# Designing a minibinder for a PF08974 domain protein

Our target is a PF08974 domain protein from *Propionibacterium acidifaciens*.

Target sequence: MLISCFVAPDDEQAAQVIDWPSGPVEPAGDAEGQDAFPVVDTKIEPVVTLTKLAEILSGIPYDELAADKRISTLLAQKDEYEVLVLTVSDSVKAALAGASDEDLVRAAGPWSQIEEFHGLIDPDDLLEVMRELGLLARQAVDSGHSMYVWWCA

Starting minibinder: RLSEREEKIQNAFSNLNFAKAQLPLLKNSKDPELFDKAKEYVEEAEKIYQEIKKEDSDEVDEELDRKLKKIMKEALQELFEIKEEIEEQ

Backbone model:
């Protein structure tokens, strides 16, 4: 299971990543020679858990965040859904980008306690992932770009 | 900190989390093949859990066993409900 959260200018360019064997870090085929997209690699499930993190950081209820279909819109798939490219919603991006390091430190405990983690993930390990995602989201906001997920089962 | 046993437990829950994440994708795409992928994640979690029980000659923590079974059942229930909605339109 490989998960890459990445930043791309739009859905069309993000969807092209489906054809890159190593995902967003290494453009391939017609995109060879293009700069790689900014990436954070993780093993954390990137749809439900990130939406719950956005709830913690923003105070917007999970159900309100999840009403936006872009929390996981499928842009491309390959190999009978073994490889997916998904959107990340603007609200989740904004919550991550807007969080100070103090906000992330305060969120690590509560996020570690969501049922999806079953108390098995150390808050300090989550904090490192949150810092990487926050920097990635800030890059997306600063460039006017969007966040996406490359998911390889 | 994380023993080999704890990593397997974490992997089992991770598979259940990935199954659960397929629910929004299934609702948005209405593609029944996503149901099969989500079900595969639940089956992998069951497989990992059975391996833990086999390798641990003592009974696995009853609280953990109850939690895993509950979450697996809930994930399958939600998946079947959405599949029925798609088939009925």
């Amino acid at each position: 299971m490989l998960i890459s959260c990445f930043v791309a200018p739009d859905d069309e360019q993000a969807a092209q990543v489906i054809d890159w064997p190593s995902g967003p870090v290494e453009p391939a085929g017609d995109a060879e020679g293009q700069d790689a997209f900014p990436v954070v690699d993780t093993k954390i499930e990137p749809v439900v858990t990130l939406t719950k993190l956005a709830e913690i950081l923003s105070g917007i209820p999970y159900d309100e965040l999840a009403a936006d279909k872009r929390i996981s819109t499928l842009l491309a798939q390959k190999d009978e859904y073994e490889v997916l490219v998904l959107t990340v919603s603007d609200s989740v991006k904004a919550a991550l980008a807007g969080a100070s390091d103090e906000d992330l430190v305060r969120a690590a405990g509560p996020w570690s306690q969501i049922e999806e983690f079953h108390g098995l993930i150390d808050p300090d390990d989550l904090l490192e992932v949150m810092r990487e995602l926050g920097l990635l989201a800030r890059q997306a906001v600063d460039s006017g770009h969007s966040m996406y997920v490359w998911w390889c089962a | 900190r994380l023993s080999e046993r704890e990593e397997k437990i974490q992997n089992a829950f991770s598979n259940l989390n990935f199954a659960k994440a397929q629910l929004p994708l299934l609702k948005n795409s209405k593609d029944p093949e996503l149901f099969d992928k989500a079900k595969e994640y639940v089956e992998e979690a069951e497989k990992i859990y059975q391996e833990i029980k086999k390798e641990d000659s003592d009974e696995v923590d009853e609280e953990l066993d109850r939690k895993l079974k509950k979450i697996m059942k809930e994930a399958l229930q939600e998946l079947f409900e959405i599949k029925e909605e798609i088939e009925e339109q």

All the structures and binding effects we discuss are computed estimates, and none has been tested in an experiment.

## Round 1: N28Q/I71F

N28Q/I71F renders the binder more potent, according to the prediction. In helix 1, Asn28 hydrogen-bonds to the backbone of target Lys69, whereas Gln28 only grazes that residue. In helix 3, the binder's Ile71 has no lasting contact, but Phe71 reaches target Glu115 and His118. The ring's added contact surface is a plausible benefit, though we cannot separate the two mutations. Both go into the running best.

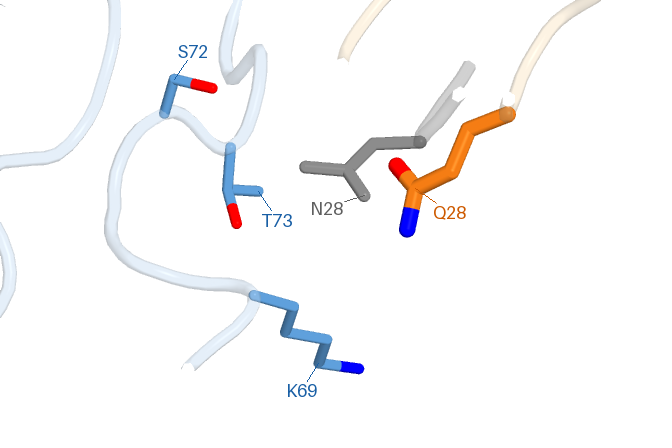
N28Q near target Lys69, Ser72 and Thr73, with the old side chain gray, the new one orange and target residues blue. Only one of the repeated predictions is pictured each time, with dashes for its possible hydrogen bonds; the text counts only contacts that most of the models share.

## Round 2: Q22R

The binder carrying Q22R is predicted to underperform the running best by a wide margin. Both side chains lie against target Trp151, but nearby contacts disappear, including the hydrogen bond from binder Tyr41 to that tryptophan and the contact of binder Ala21 with target Val47. A long, charged residue probably fits this largely nonpolar spot poorly. We keep Gln22.

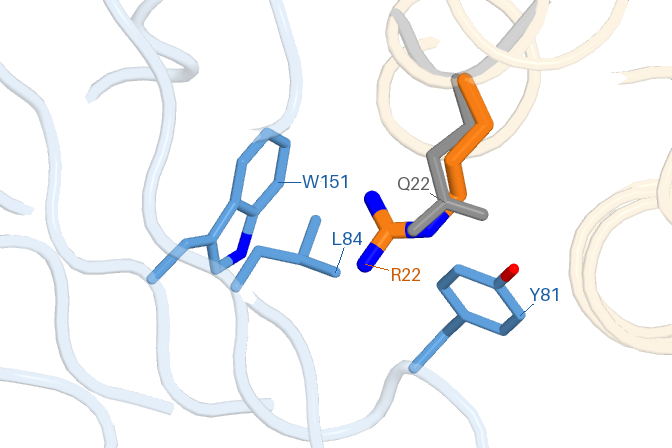
Q22R with target Tyr81, Leu84 and Trp151.

## Round 3: P24V

The computed outcome for P24V, against the running best, is a gain. Pro24, within helix 1, only brushes target Ser72, while Val24 rests on target Val47. Binder Gln28 also gains a hydrogen bond to Ser72, although binder Leu25 loses target Leu74. Valine may help both by adding hydrophobic contact and by restoring the backbone NH that proline lacks. We carry it forward.

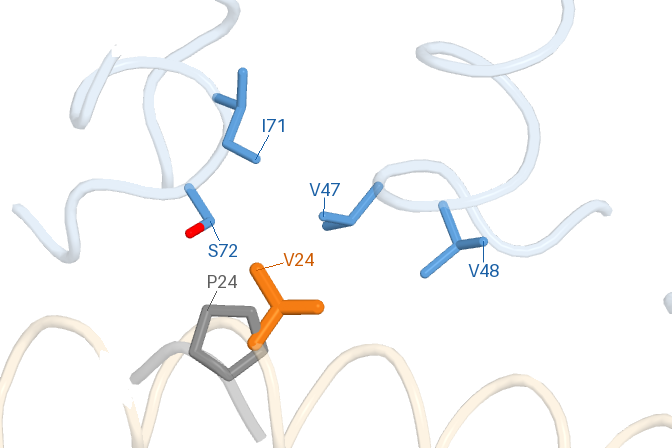
P24V with target Val47, Val48, Ile71 and Ser72.

## Round 4: E33V/E78D

We can class E33V/E78D as neutral for predicted affinity. Position 33 in helix 2 lies against target Tyr81 as either glutamate or valine, and position 78 in helix 3 makes no steady contact with either acid. The contacts are essentially unchanged, and we adopt neither mutation here.

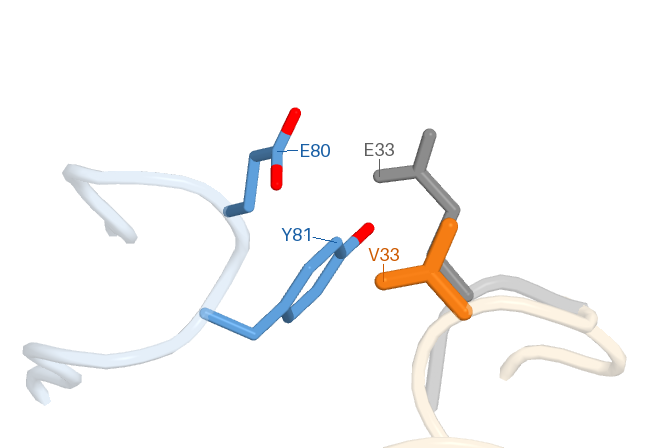
E33V beside target Glu80 and Tyr81.

## Round 5: L34A/K37E

Introducing L34A/K37E sharply decreases the modeled affinity. In helix 2, Ala34 still touches target Tyr81, but with less side chain than leucine offers. Lys37 forms a salt bridge with target Glu82, and Glu37 replaces that attraction with two neighboring negative charges. Repulsion is a likely contributor, though the smaller residue at 34 may share the cost. We drop both.

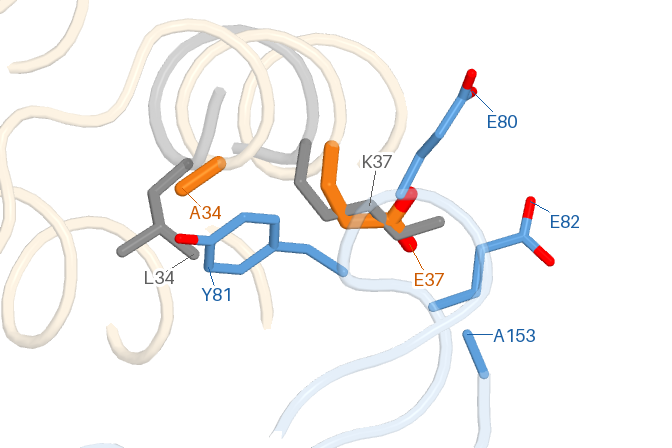
K37E and L34A with target Glu80, Tyr81 and Glu82.

## Round 6: F18Y/K70F

F18Y/K70F leaves the binder about as potent as before in the prediction. Tyr18 in helix 1 keeps phenylalanine's contacts with target Met1, Ile3, Glu45 and Trp151, loses Pro46, and adds a hydrogen bond to the backbone of Lys43. In helix 3, Phe70 gives up lysine's salt bridge to target Glu115 and finds no steady partner. These effects may cancel, or both may be small. The running best stands.

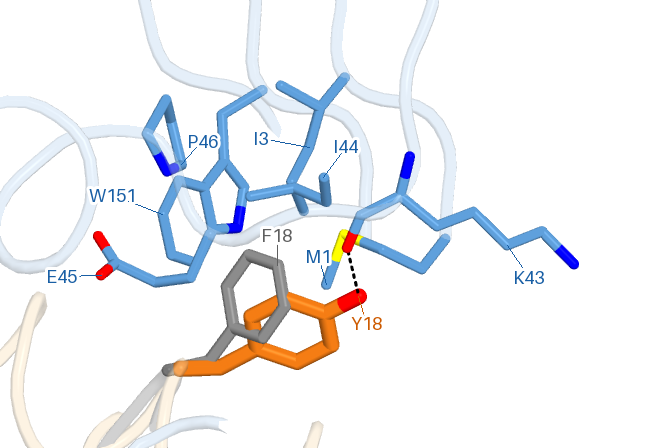
F18Y among target Met1, Ile3, Lys43, Glu45, Pro46 and Trp151.

## Round 7: Q22L

The binder carrying Q22L is expected to outperform the running best. Leucine, like glutamine, sits against target Trp151, and binder Lys37 gains some packing with target Glu82. Compare the residues we have seen at this helix 1 position: leucine leads, glutamine follows and arginine trails far behind. That order suggests the tryptophan prefers a nonpolar neighbor. We keep Leu22.

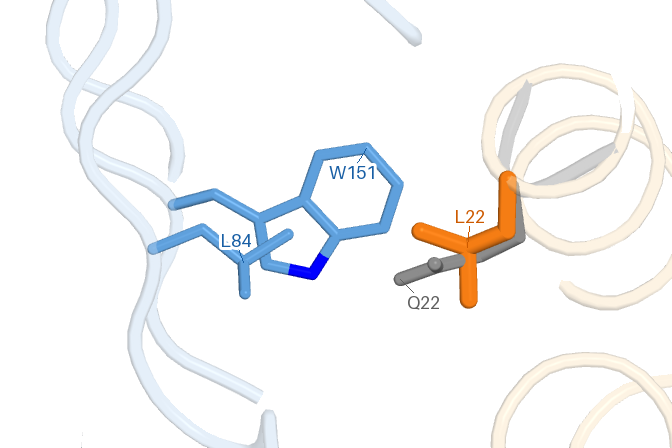
Q22L beside target Leu84 and Trp151.

## Round 8: K67N

For K67N, the predicted outcome against the running best is a wash. Lysine and asparagine both make only glancing contact with target His118 from helix 3, which may explain the indifference. A salt bridge appears between binder Lys20 and target Glu115 without an overall benefit. Lys67 stays.

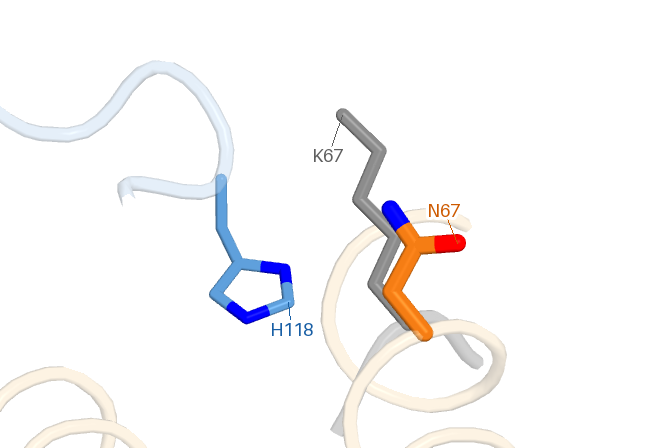
K67N near target His118.

## Round 9: F13V/L25V

F13V/L25V falls into the affinity-reducing class, as modeled. Both mutations shrink helix 1 side chains. Val13 retains phenylalanine's contacts with target His118 and Leu120. Val25 keeps target Leu86 but no longer reaches Ser72 as leucine does. That shorter reach could matter, but this pair cannot tell us which mutation is responsible. Neither is adopted here.

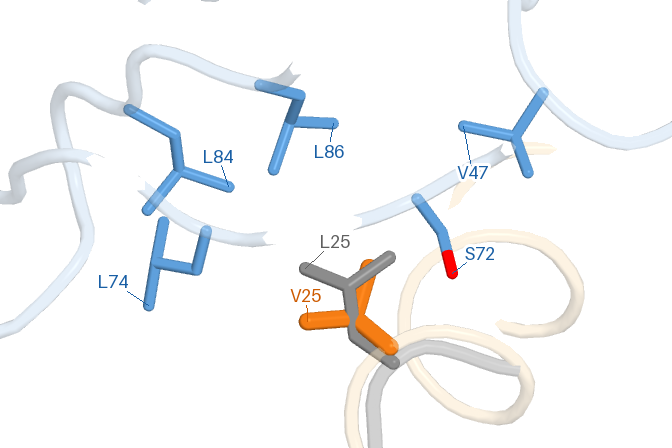
L25V with target Val47, Ser72, Leu74, Leu84 and Leu86.

## Round 10: A21M/D31E

Introducing A21M/D31E lowers the predicted affinity. Ala21 in helix 1 nestles against target Glu45, Val47 and Trp151. Methionine adds Pro46, but binder Leu22 loses its packing on Trp151 and binder Tyr41 loses its hydrogen bond there, which suggests crowding. In the loop after helix 1, Glu31 touches target Tyr81 without the hydrogen bond that aspartate makes. Either change could hurt, and we discard both.

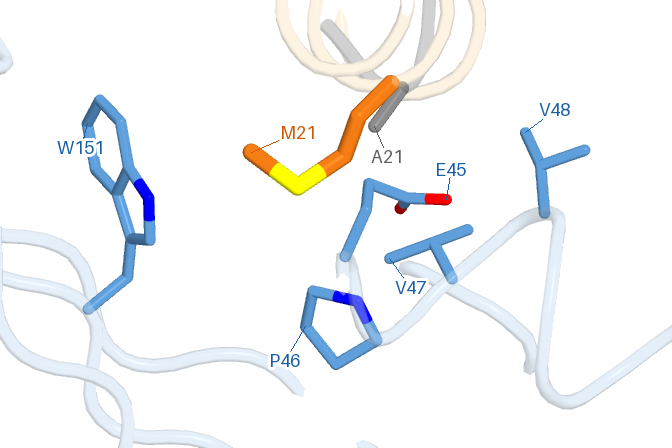
A21M with target Glu45, Pro46, Val47 and Trp151.

## Round 11: F13V/E33V

F13V/E33V makes the binder more potent in the model. Val13 keeps target His118 but lets go of Leu120, and binder Lys67 settles against His118. Glu33 now lies close to target Glu80, so valine removes a like-charge pairing while packing on both Glu80 and Tyr81.

That relief may help, and the pairing was absent from the running best of round 4, where E33V/E78D was neutral. Still, neither mutation is tested alone, so the credit belongs to the pair. Both join the running best.

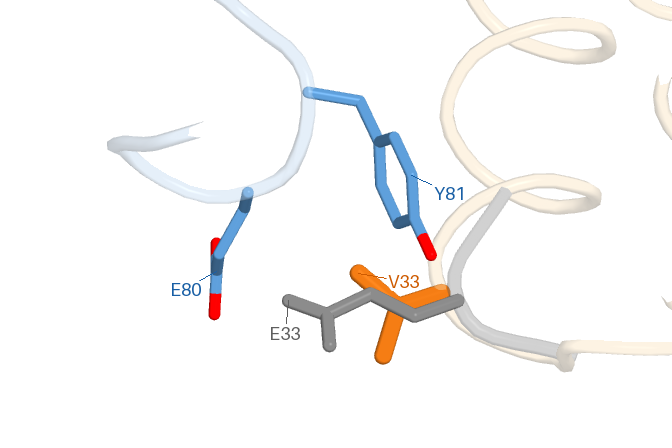
E33V against target Glu80 and Tyr81.

## Round 12: S3R/Q10K

With S3R/Q10K, the binder is predicted to fall short of the running best. Position 3, in the N-terminal loop, has no steady target contact as serine or arginine. In helix 1, Gln10 skims target Leu120 and Ile121, while Lys10 leans on Leu120. Binder Leu64 loses Leu120 and binder Lys67 loses His118, so the lysine may be displacing helix 3 contacts. We keep neither mutation.

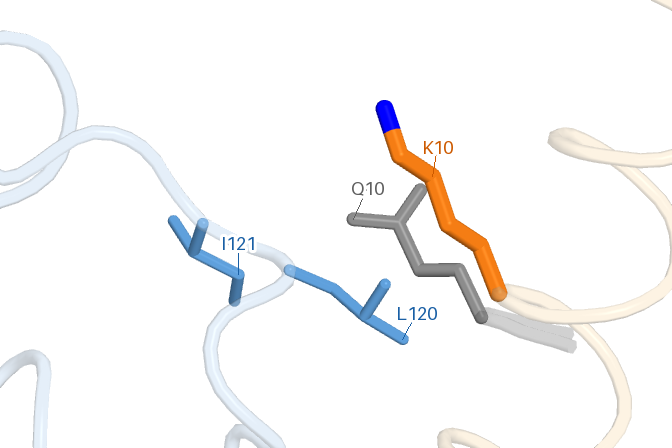
Q10K near target Leu120 and Ile121.

## Round 13: A21G/L25V

The computed result for A21G/L25V is a large loss relative to the running best. Without alanine's methyl group, Gly21 makes only faint contact with target Glu45, Val47 and Trp151. Val25 again loses target Ser72, and binder Phe71 loses target Glu115. Trimming two residues a turn apart probably leaves this face underpacked, and glycine may also destabilize the helix. We drop the pair.

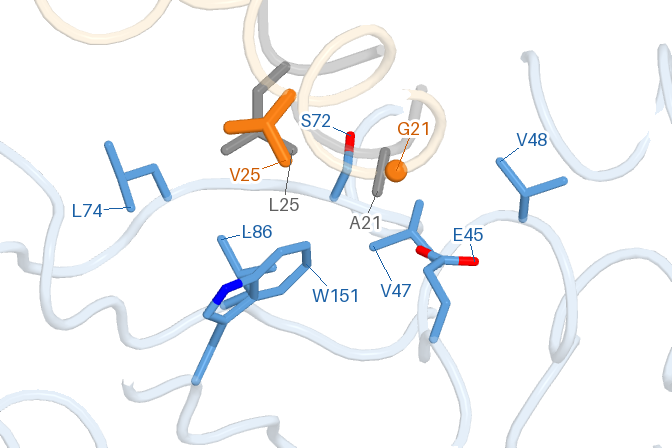
A21G and L25V with target Glu45, Val47, Ser72, Leu86 and Trp151.

## Round 14: S14M/A21G

The prediction places S14M/A21G among the affinity-reducing changes. Met14 in helix 1 reaches target Ile121, where serine has no stable contact. Gly21, however, again loosens the packing on target Glu45 and Val47, and this time Trp151 is out of reach. Whatever the methionine contributes, the pair comes out behind, and the running best is unchanged.

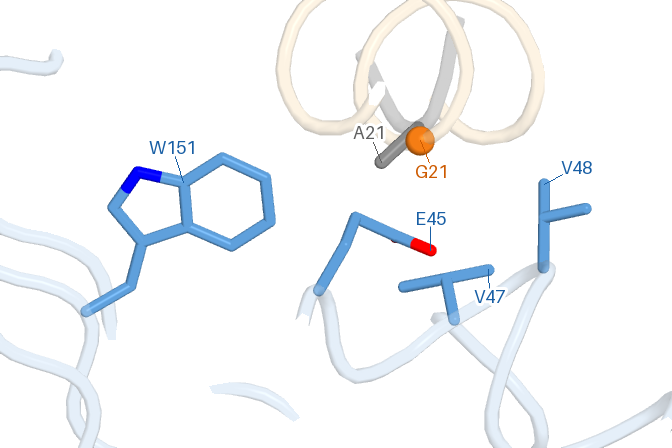
A21G with target Glu45, Val47, Val48 and Trp151.

## Round 15: A21G/S29T

Introducing A21G/S29T decreases the expected affinity. In the loop, Thr29 just brushes target Leu74, where serine has no steady contact. Gly21 again sits loosely, and binder Phe71 loses target Glu115 and Glu116. Glycine at 21 has now accompanied a loss with three different partners, making it the likely cause, though we never see it alone. Ala21 and Ser29 remain.

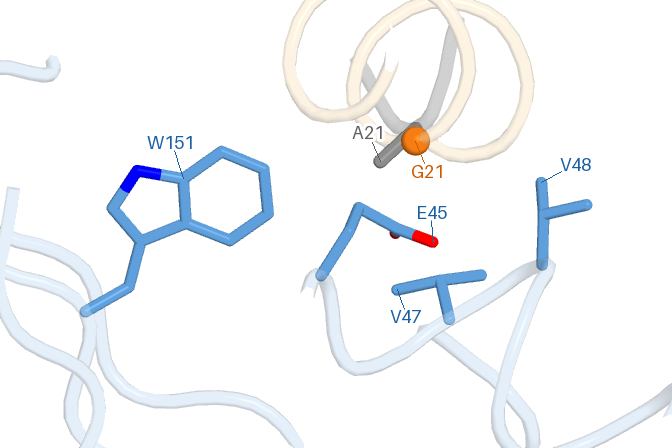
A21G facing target Glu45, Val47, Val48 and Trp151.

## Round 16: I9M/V13M

I9M/V13M renders the binder less potent by prediction. In helix 1, position 9 only grazes target Leu120 with either side chain, and Met13 touches target His118 just as valine does. The contacts do not explain this loss. We retain Ile9 and Val13.

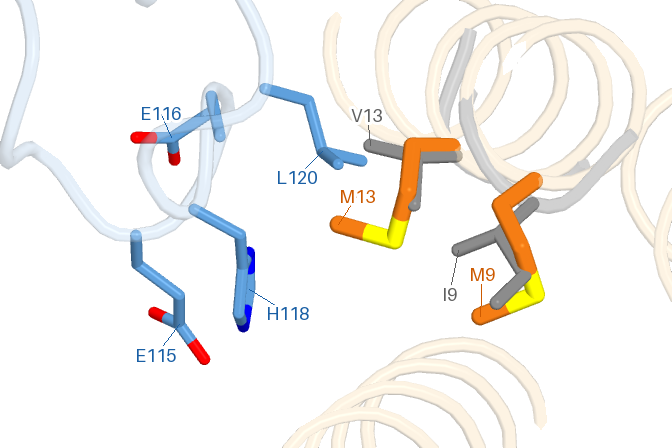
V13M and I9M with target Glu115, Glu116, His118 and Leu120.

## Round 17: L25V/K37R

The binder carrying L25V/K37R roughly matches the running best in predicted binding. Val25 again keeps target Leu86 and loses Ser72. Arg37 trades lysine's Tyr81 contact and Glu82 salt bridge for a hydrogen bond to the backbone of target Glu80 and packing on Glu82. The like-charge pairing of binder Glu40 with Glu82 also disappears. Valine may cost little here, or arginine may compensate for it. We adopt neither.

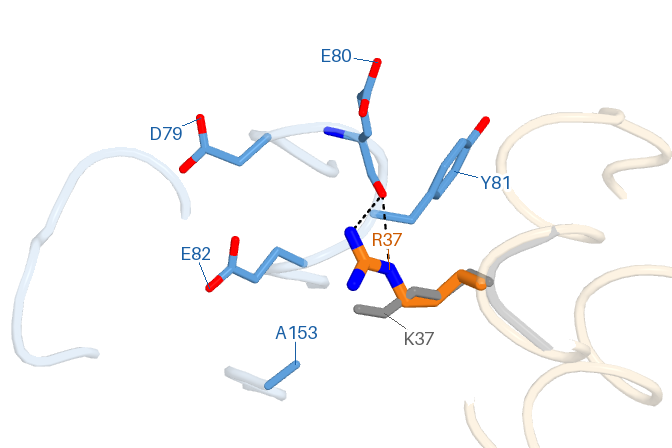
K37R with target Glu80, Tyr81 and Glu82.

## What this target wants from a binder

The best design overall comes from round 11 and carries F13V/Q22L/P24V/N28Q/E33V/I71F. Its predicted binding is far better than the starting binder's, and its interface is modeled with confidence.

Final minibinder: RLSEREEKIQNAVSNLNFAKALLVLLKQSKDPVLFDKAKEYVEEAEKIYQEIKKEDSDEVDEELDRKLKKFMKEALQELFEIKEEIEEQ

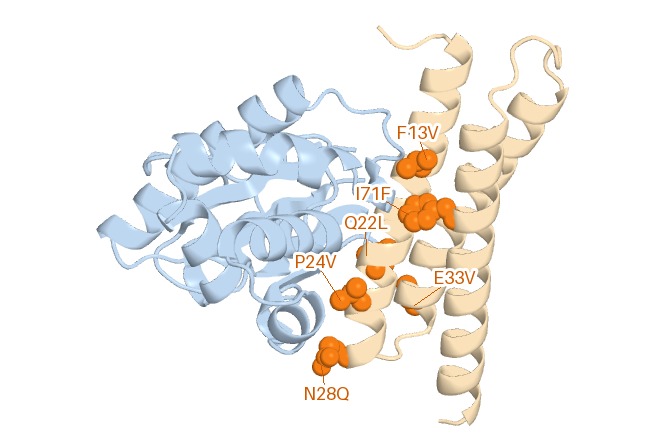
The final complex, with the target pale blue, the binder pale orange and side chains that differ from the start as orange spheres.

The predictions favor a close, nonpolar fit between helix 1 and the surface around target Trp151 and Val47. That means an aromatic ring at binder position 18, a small alanine at 21, leucine at 22 and valine at 24, with Leu25 reaching target Ser72 and Leu86. Leu22 and Val24 have the clearest support, since each brings a predicted gain alone. Binder Tyr41 adds a hydrogen bond to Trp151.

Around target Glu80, Tyr81 and Glu82, the favored design places a positive charge at binder position 37, uncharged Val33 and Leu34, and a hydrogen-bonding Asp31. On the other side, binder Val13, Lys67 and Phe71 meet target His118, while binder Asn17 hydrogen-bonds to the backbone of target Glu116. The preferences here rest mostly on paired mutations or on unchanged contacts, so they are less certain.

The predictions argue against arginine at 22 and proline at 24. With less certainty, they also disfavor glycine or a bulky residue at 21, an acid at 37, and shrinking 21 and 25 together. Above all, they favor side chains that add contact while leaving their neighbors' contacts intact.